Engineer: The target is a bacterial CsbD family protein: MNAEILKGKWKEIKGEVKTKWGKLTDDDLTTVEGNEEKLLGLLQQRYGYARDKAEQDYKEFMDRYVKTDSTKR
The starting binder is an antibody Fv: VH: QVQLQESGPGLVKPSETLSLTCSVSGGSISDYYLTWIRQPPGKGLEWVGYIVGVDNTYYNPSLKSRITISVAPSKNHFSLELTSMTAADTAVYYCARDSVDVPSLLTYWGQGTLVTVSS VL: DIVMTQSPVSLPVTPGEPASISCNSSQSLLTILGKNILDWYLQKPGQSPKLMIYLASERGFGVPDRFSGSGSGTDFTLKISRVEAEDVGVYYCMQTLKHPFTFGPGTRVDIK

Predicted starting complex, target first:
């Protein structure tokens, strides 16, 4: 579900991703292109997280995005 | 081909500081996980810690206060300092780097260097 | 900390026969993305460890197809379909899911 939302709405989500994770560069975001595994890999590289922390933060971000998007409808 | 080589003293006196350097050739150290692993003679492998970038470090809690891992980007090196050495720190020390092609932390390994702690 | 255990401690083998090594973790290594964050390494006598399997089941670069990995969650297996003399050494599993990263204690594979 999160992977499909990220891929399908990348253009909308990308700005919030950059705001949340300021260490990601514009080139990083171009590389991601809505790919969940690439985003997680870059979070680990830029923040030095173990995989569990990267996945936890990503899940919390996507959960908030889904809530915010559904309330704006 | 990425190659890693450890260098440093083979003998360290008790209470002194170990300093090891890992030289990387055939590839970059920038934005890669740069890891130290050690192996006491006849025993298993122990993760010491890593650095990624210039300041994202994580150290094994059993050694945390004694470890410093740092990079020297201009030389394509990274280093381990381990303070207050004891006989329990006698081990072969390995450096390692990850790869963009294989999602594994320890894709490339150095040959290892034995460090003996002896009076 | 995630504790890794391996069995057997020592595995004497005859060339040409299959071999199987088990690894168990104290916590699940399965992520929300359906990946098991478990690697296998072989350390041949006098050498550095070499990556054999990553993500529990994917062969590392240049690893022969007689090696296979399987399992999920807390229980993992490395299999060698037909052991060769060059496969002798100590096999370690490792998790990199959570800090601190931890290895299993090793399984020594040796010729009978």
């Amino acid at each position: 579900m999160n992977a499909e939302i990220l891929k399908g709405k990348w253009k909308e989500i990308k700005g919030e991703v950059k705001t949340k994770w300021g260490k990601l560069t514009d080139d990083d975001l171009t590389t991601v292109e809505g790919n969940e595994e690439k985003l997680l890999g870059l979070l680990q590289q830029r923040y030095g997280y173990a995989r569990d922390k990267a996945e936890q933060d990503y899940k919390e971000f996507m959960d908030r995005y889904v809530k915010t998007d559904s309330t704006k409808r | 081909q990425v190659q890693l080589q450890e260098s440093g003293p083979g003998l360290v006196k008790p209470s002194e500081t170990l300093s090891l350097t890992c030289s990387v050739s055939g590839g970059s150290i920038s934005d890669y996980y740069l890891t130290w692993i050690r192996q006491p003679p006849g025993k298993g492998l122990e993760w010491v810690g890593y650095i990624v970038g210039v300041d994202n470090t994580y150290y094994n809690p059993s050694l945390k206060s004694r470890i410093t891992i740092s990079v020297a980007p201009s030389k394509n090196h990274f280093s381990l300092e381990l303070t207050s050495m004891t006989a329990a720190d006698t081990a072969v020390y390995y450096c390692a780097r990850d790869s963009v092609d294989v999602p594994s932390l320890l894709t490339y390994w150095g040959q290892g260097t034995l460090v003996t702690v002896s009076s | 900390d995630i504790v890794m255990t391996q069995s057997p401690v020592s595995l004497p083998v005859t060339p040409g026969e299959p071999a199987s090594i088990s690894c168990n973790s104290s916590q699940s290594l399965l992520t929300i993305l359906g990946k098991n964050i478990l690697d296998w390494y072989l350390q041949k006598p006098g050498q550095s460890p070499k990556l054999m399997i990553y993500l529990a089941s994917e062969r590392g670069f240049g690893v022969p197809d007689r090696f296979s990995g399987s399992g999920s969650g807390t229980d993992f297996t490395l299999k060698i379909s037909r052991v060769e003399a060059e496969d002798v050494g100590v096999y370690y599993c490792m998790q990199t899911l959570k800090h601190p990263f931890t290895f299993g204690p090793g399984t020594r594979v040796d010729i009978k």
How does it sit?

Analyst: Every structure and outcome here is a computed prediction, not a measurement. H: and L: mark the binder's heavy and light chains, each numbered sequentially; unprefixed residues are the target's. Heavy CDR1 and CDR2 cover a helix end and the following loop, Q44 to Y49. Light CDR3 lies against A50 and D52, and light CDR1 against R51, E55 and K59.

Engineer: The first step makes H:V100L in heavy CDR3 and L:K35R in light CDR1, where neither original residue has a steady contact. Does the target get a stronger partner?

Analyst: Yes, a far stronger one is predicted, and it becomes the baseline. H:L100 packs against G41, L42 and Q45, while L:R35 forms salt bridges with E36 and E37, despite nearby R51. Both probably gain from extra reach, though their shares can't be separated.

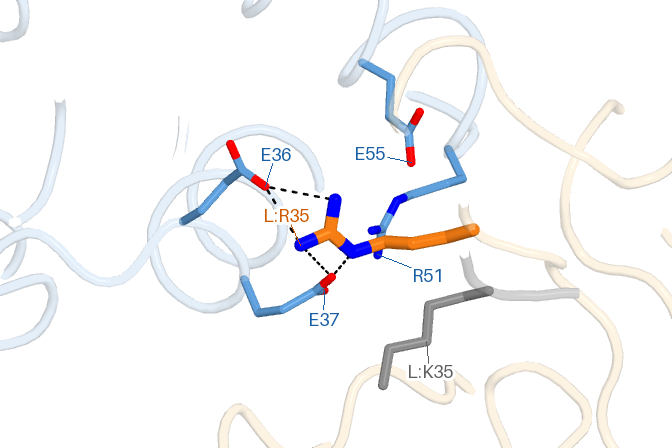
L:K35R beside E36, E37, R51 and E55, with the old side chain gray, the new one orange and target residues blue. Dashes in these pictures mark polar contacts in a single prediction; the description keeps to bonds found in a majority of the models.

Engineer: H:D31 rests against R46, and H:V52 against Q45. Are H:D31W and H:V52H favourable?

Analyst: No, predicted binding worsens. Both touch Q45, and the tryptophan keeps R46, but contacts with G48, E37 and D52 are lost elsewhere. The bulky rings may shift the whole antibody.

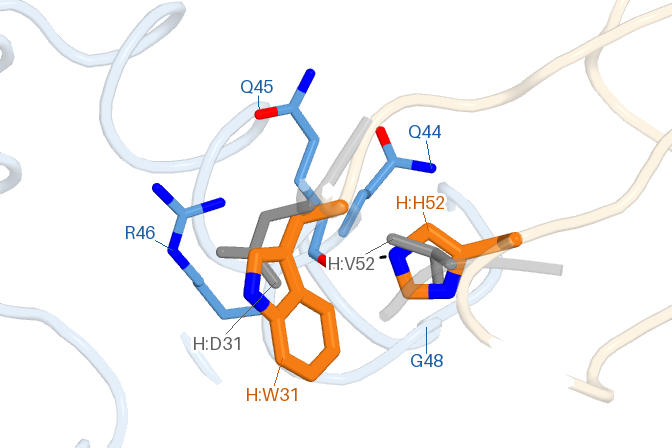
H:V52H and H:D31W with Q44, Q45, R46 and G48.

Engineer: H:Y32 grazes Q45, and H:P103 grazes E37 and R51. Do H:Y32D and H:P103L reduce the hold?

Analyst: Yes, the modelled hold drops sharply. The leucine packs on E37, but the aspartate adds nothing and L:L97 loses its backbone hydrogen bond to D52. The original rings may support the loops' shapes.

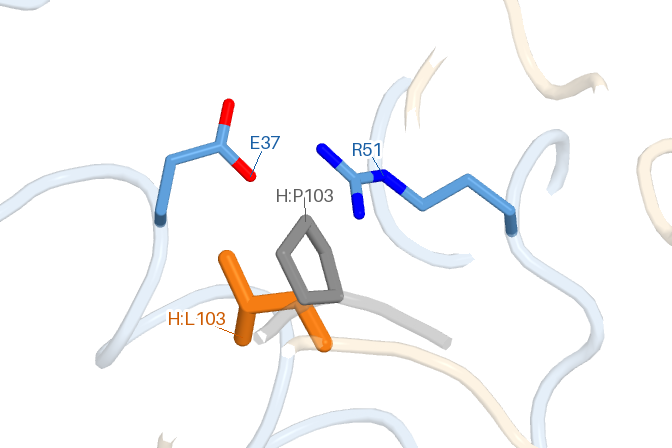
H:P103L near E37 and R51.

Engineer: What about H:D31G, at the R46 contact, with L:L97S, where leucine packs on D52 and bonds through its backbone to R51 and D52? Is binding affected?

Analyst: It doesn't appear to be in the prediction, and the baseline stays. Glycine only brushes Q45 and R46, while serine keeps the D52 backbone bond. Neither original side chain seems essential.

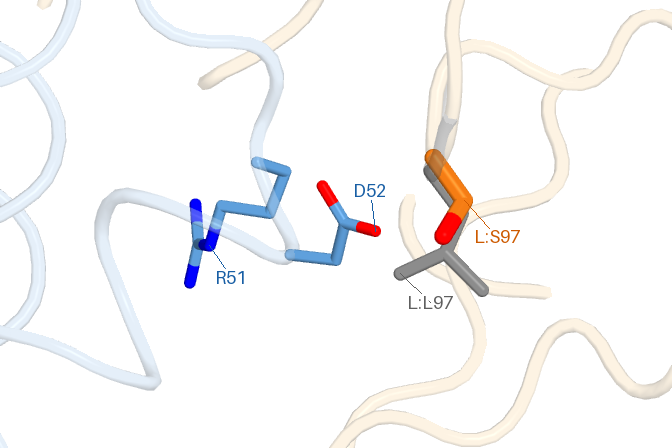
L:L97S beside R51 and D52.

Engineer: H:Y50 hydrogen-bonds to G48's backbone, and H:D98 to Q45. Do H:Y50F and H:D98E make a stronger partner?

Analyst: No, a much weaker one is expected. Phenylalanine lacks the hydroxyl and loses G48. Glutamate keeps the Q45 bond, but H:L100 leaves L42, so its extra length may also matter.

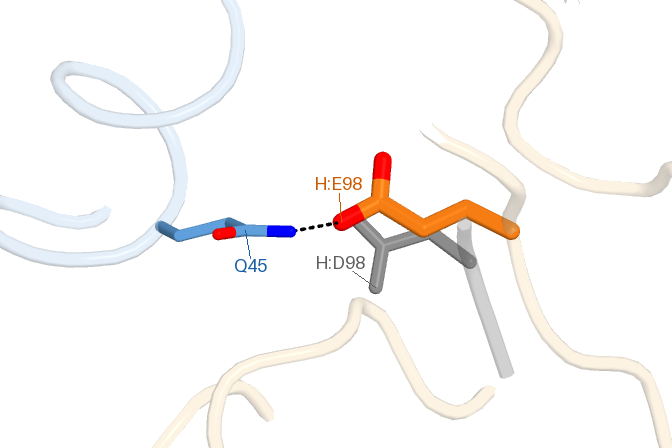
H:D98E next to Q45.

Engineer: H:Y58 skims G48, and L:R35 pairs with E36 and E37. Is H:Y58R with L:R35H favourable?

Analyst: It is computed to be unfavourable. The new arginine finds no steady contact, and histidine hydrogen-bonds to R51 and E55 instead. Being shorter and mostly neutral, it probably can't replace the salt bridges.

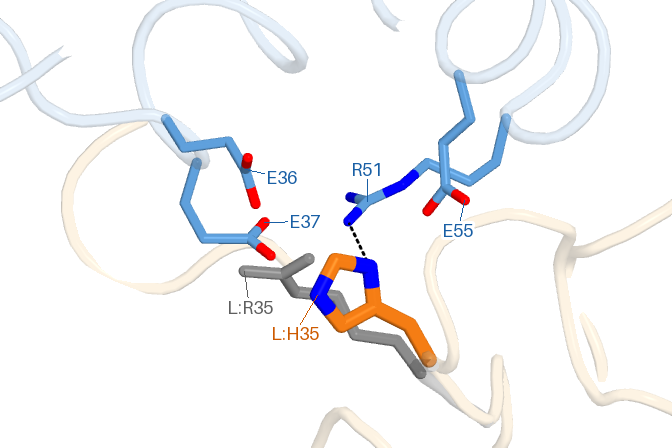
L:R35H among E36, E37, R51 and E55.

Engineer: L:L33 packs on E55 and Y58, with a backbone bond to E55. Does L:L33P loosen the hold, when L:R35Y also replaces the salt-bridging arginine?

Analyst: Severely, by prediction: no reliable binding arrangement emerges. Proline has no backbone NH to donate and tyrosine no positive charge, so either could be responsible.

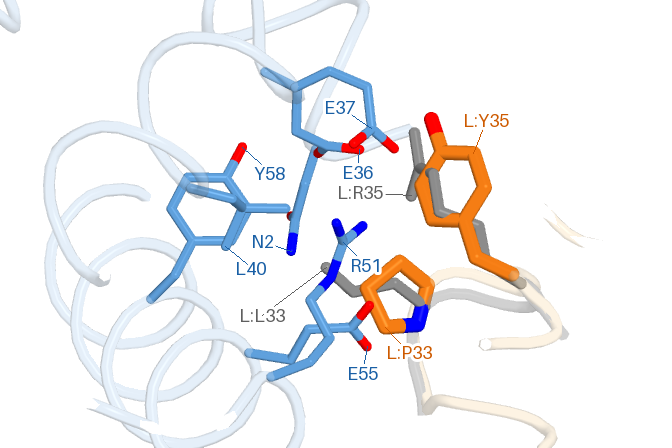
L:L33P and L:R35Y overlaid on the earlier pose, near E36, E37, R51, E55 and Y58.

Engineer: Next, H:L100D changes the leucine against G41, L42 and Q45, and L:L33Y the one against E55 and Y58. Any effect?

Analyst: Predicted binding weakens greatly, and the antibody's placement is uncertain. Burying aspartate against a nonpolar patch would be costly, and tyrosine may be too large.

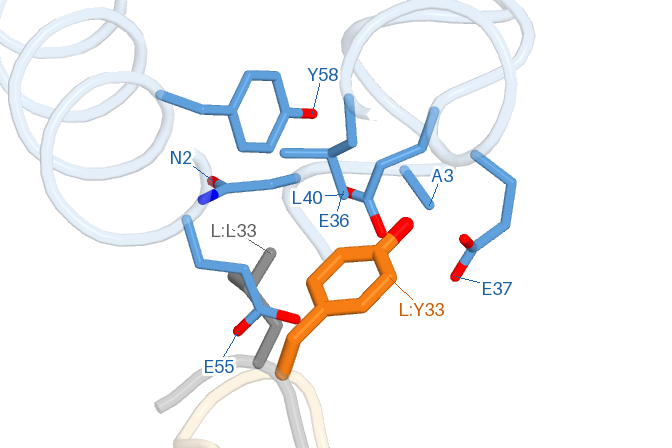
L:L33Y overlaid on the earlier pose, near E36, L40, E55 and Y58.

Engineer: L:I32 packs on E55, Q56 and K59, while H:Y32 hardly reaches Q45. Do L:I32K and H:Y32H give a stronger partner?

Analyst: No, a far weaker one in the model. Histidine hydrogen-bonds to Q45, but lysine packs only on K59, and L:L33 loses its E55 bond. The contacts don't settle which substitution is responsible.

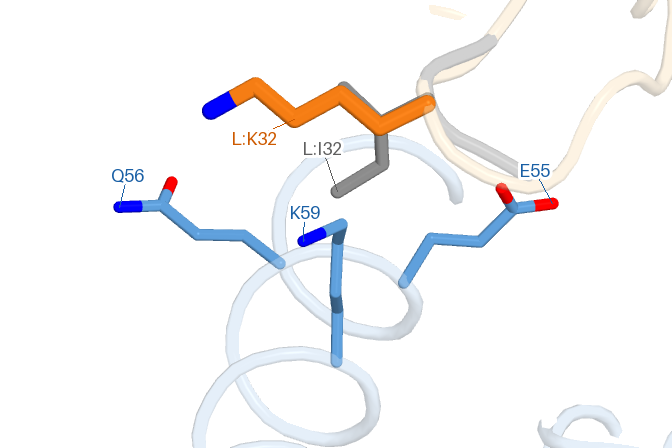
L:I32K with E55, Q56 and K59.

Engineer: Is it favourable to make H:Y58G, at the edge of G48, and L:L33F, against E55 and Y58?

Analyst: The prediction is strongly unfavourable, with no dependable pose. Every L:L33 replacement so far shares that result, suggesting a close fit for leucine, although each has a companion substitution.

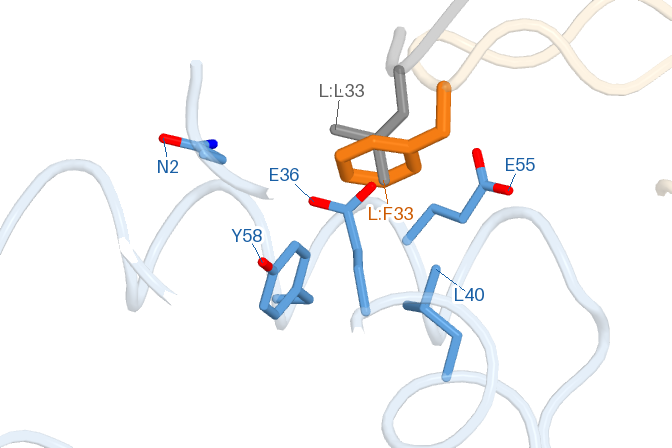
L:L33F near N2, E36, L40, E55 and Y58.

Engineer: H:Y58Q changes that same glancing G48 contact, and H:D98G the residue bonded to Q45. Is the hold reduced?

Analyst: Yes, the computed hold is reduced. Glutamine makes no lasting contact, glycine loses the bond, and H:L100 comes off G41 and Q45. The aspartate may help position heavy CDR3.

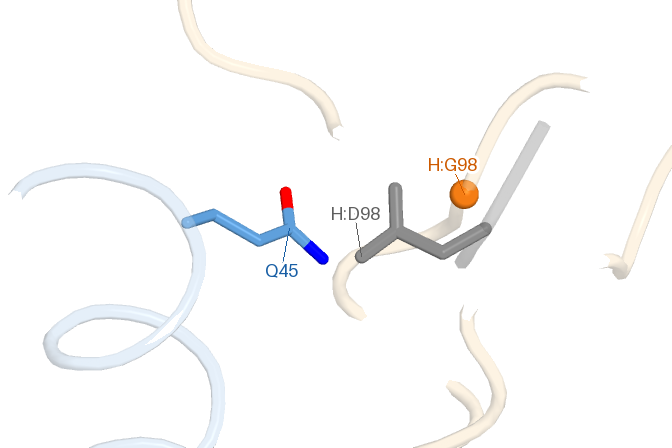
H:D98G beside Q45.

Engineer: Does binding change with H:L100I, on the G41, L42 and Q45 patch, plus L:L55S, where light CDR2 brushes E37?

Analyst: It is predicted to weaken. Neither newcomer keeps a steady contact, and H:Y33 and H:D98 lose contacts with Q45. Isoleucine branches nearer the backbone, so shape probably matters alongside hydrophobicity.

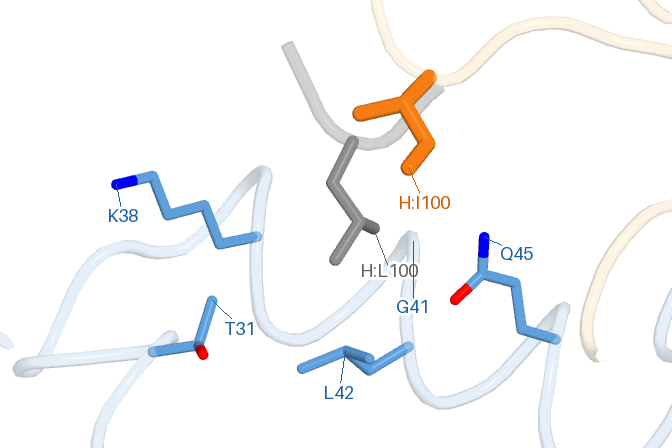
H:L100I facing K38, G41, L42 and Q45.

Engineer: L:T31 bonds to and packs on E55, and L:I32 lies against E55, Q56 and K59. Do L:T31S and L:I32K make a stronger partner?

Analyst: Yes, the model finds it stronger, and this becomes the baseline. Serine keeps the E55 bond. Lysine forms a salt bridge with D52, bonds to E55 through its backbone and packs on Q56. Given its earlier showing with H:Y32H, it may suit this acidic patch only in some contexts.

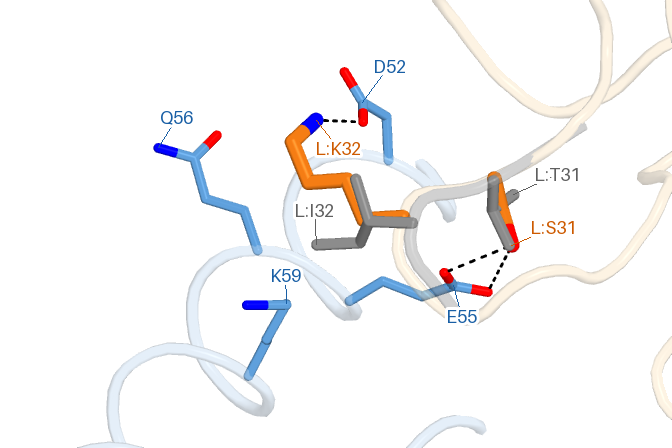
L:I32K and L:T31S with D52, E55, Q56 and K59.

Engineer: H:D31 packs on R46 and bonds to it through its backbone; H:L100 covers G41, L42 and Q45. Are H:D31L and H:L100H favourable?

Analyst: No, they are expected to harm binding. H:L31 still packs on R46, but histidine retains only Q45, and H:D98 loses its bond there. A flat, polar ring probably fits this patch poorly.

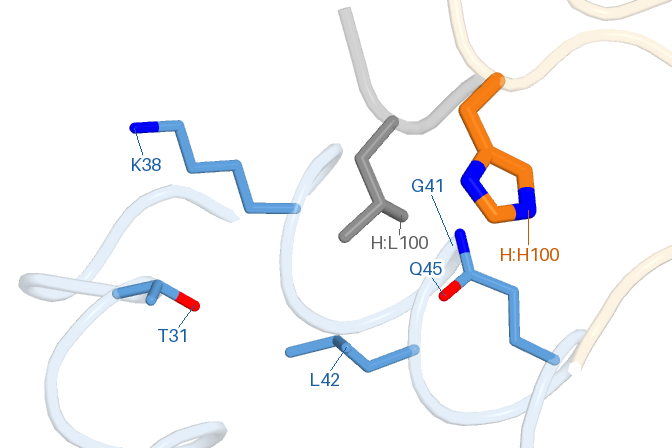
H:L100H facing K38, G41, L42 and Q45.

Engineer: H:V52 packs on Q45 and G48, while H:V54 has no steady contact. Do H:V52S and H:V54S reduce the hold?

Analyst: No, the predicted hold becomes firmer, and both join the baseline. H:S52 hydrogen-bonds to the backbones of Q44, Q45 and G48, H:G53 gains a backbone bond to Q45, and H:D31 a salt bridge with R46. A small hydroxyl likely suits the exposed carbonyls at this helix end. H:S54 has no steady contact, though it could help indirectly.

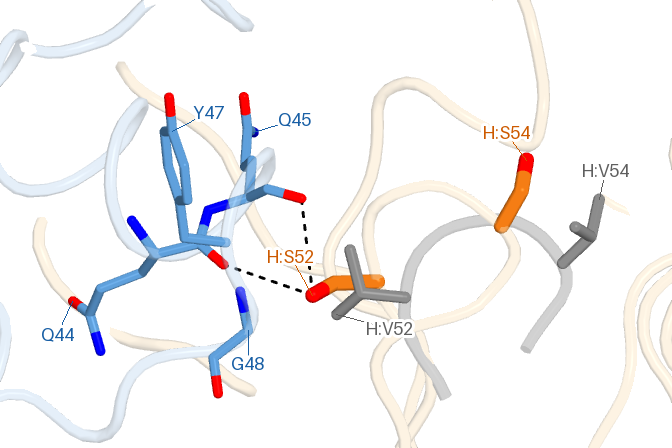
H:V52S and H:V54S near Q44, Q45, Y47 and G48.

Engineer: H:G53 has that backbone bond, and H:Y32 just grazes Q45. Do H:G53T and H:Y32H affect binding?

Analyst: They seem to: modelled binding falls steeply. Both new side chains bond to Q45, and threonine also to R46, but H:S52 loses Q44. Threonine may crowd the loop, or losing tyrosine may be the cause, as every step replacing H:Y32 fares much worse.

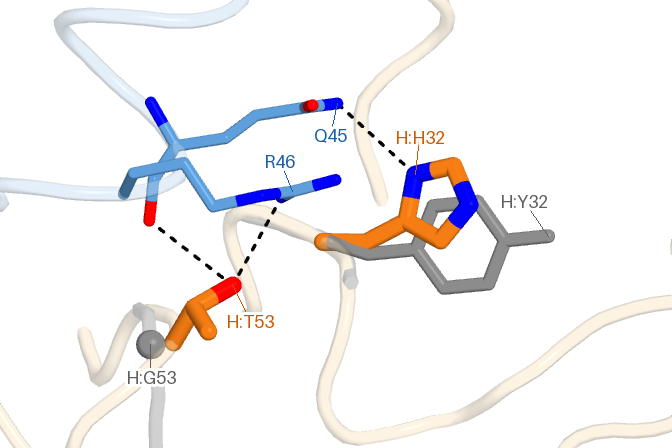
H:G53T and H:Y32H beside Q45 and R46.

Engineer: Which design is best overall?

Analyst: The one carrying H:V52S, H:V54S, H:V100L, L:T31S, L:I32K and L:K35R, predicted with a confident interface and far better binding than the start: VH: QVQLQESGPGLVKPSETLSLTCSVSGGSISDYYLTWIRQPPGKGLEWVGYISGSDNTYYNPSLKSRITISVAPSKNHFSLELTSMTAADTAVYYCARDSLDVPSLLTYWGQGTLVTVSS VL: DIVMTQSPVSLPVTPGEPASISCNSSQSLLSKLGRNILDWYLQKPGQSPKLMIYLASERGFGVPDRFSGSGSGTDFTLKISRVEAEDVGVYYCMQTLKHPFTFGPGTRVDIK

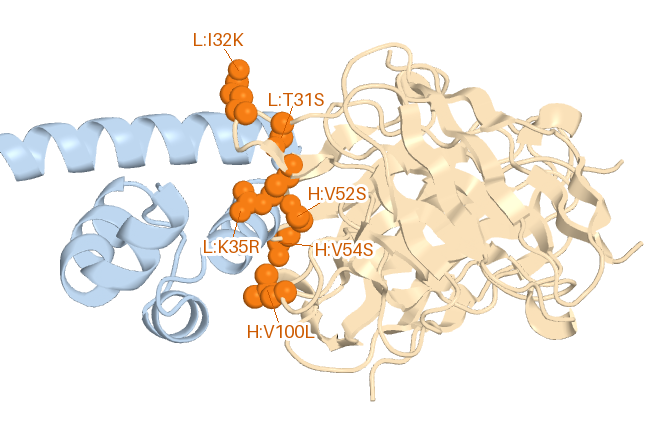
The final complex, target pale blue and binder pale orange, with side chains that differ from the start as orange spheres.

Engineer: What does this target want from a binder?

Analyst: The predictions favor leucine at H:100 against G41, L42 and Q45, with H:D98 bonding to Q45. The backbone from Q44 to Y49 suits hydrogen-bond donors: H:Y33, H:Y50, H:N56 and a small H:S52 beside H:G53. In light CDR1, they favor L:R35 for E36 and E37, L:L33 against E55 and Y58, and L:S31 with L:K32 around E55, although that lysine's D52 salt bridge doesn't persist in the final model.

H:31 and L:97 appear to tolerate smaller residues. Since substitutions come in pairs, individual blame is uncertain, but the predictions argue against rings at L:33, charge or a different shape at H:100, added bulk at H:52 or H:53, and replacing H:Y32 or H:Y58, however little they touch the target.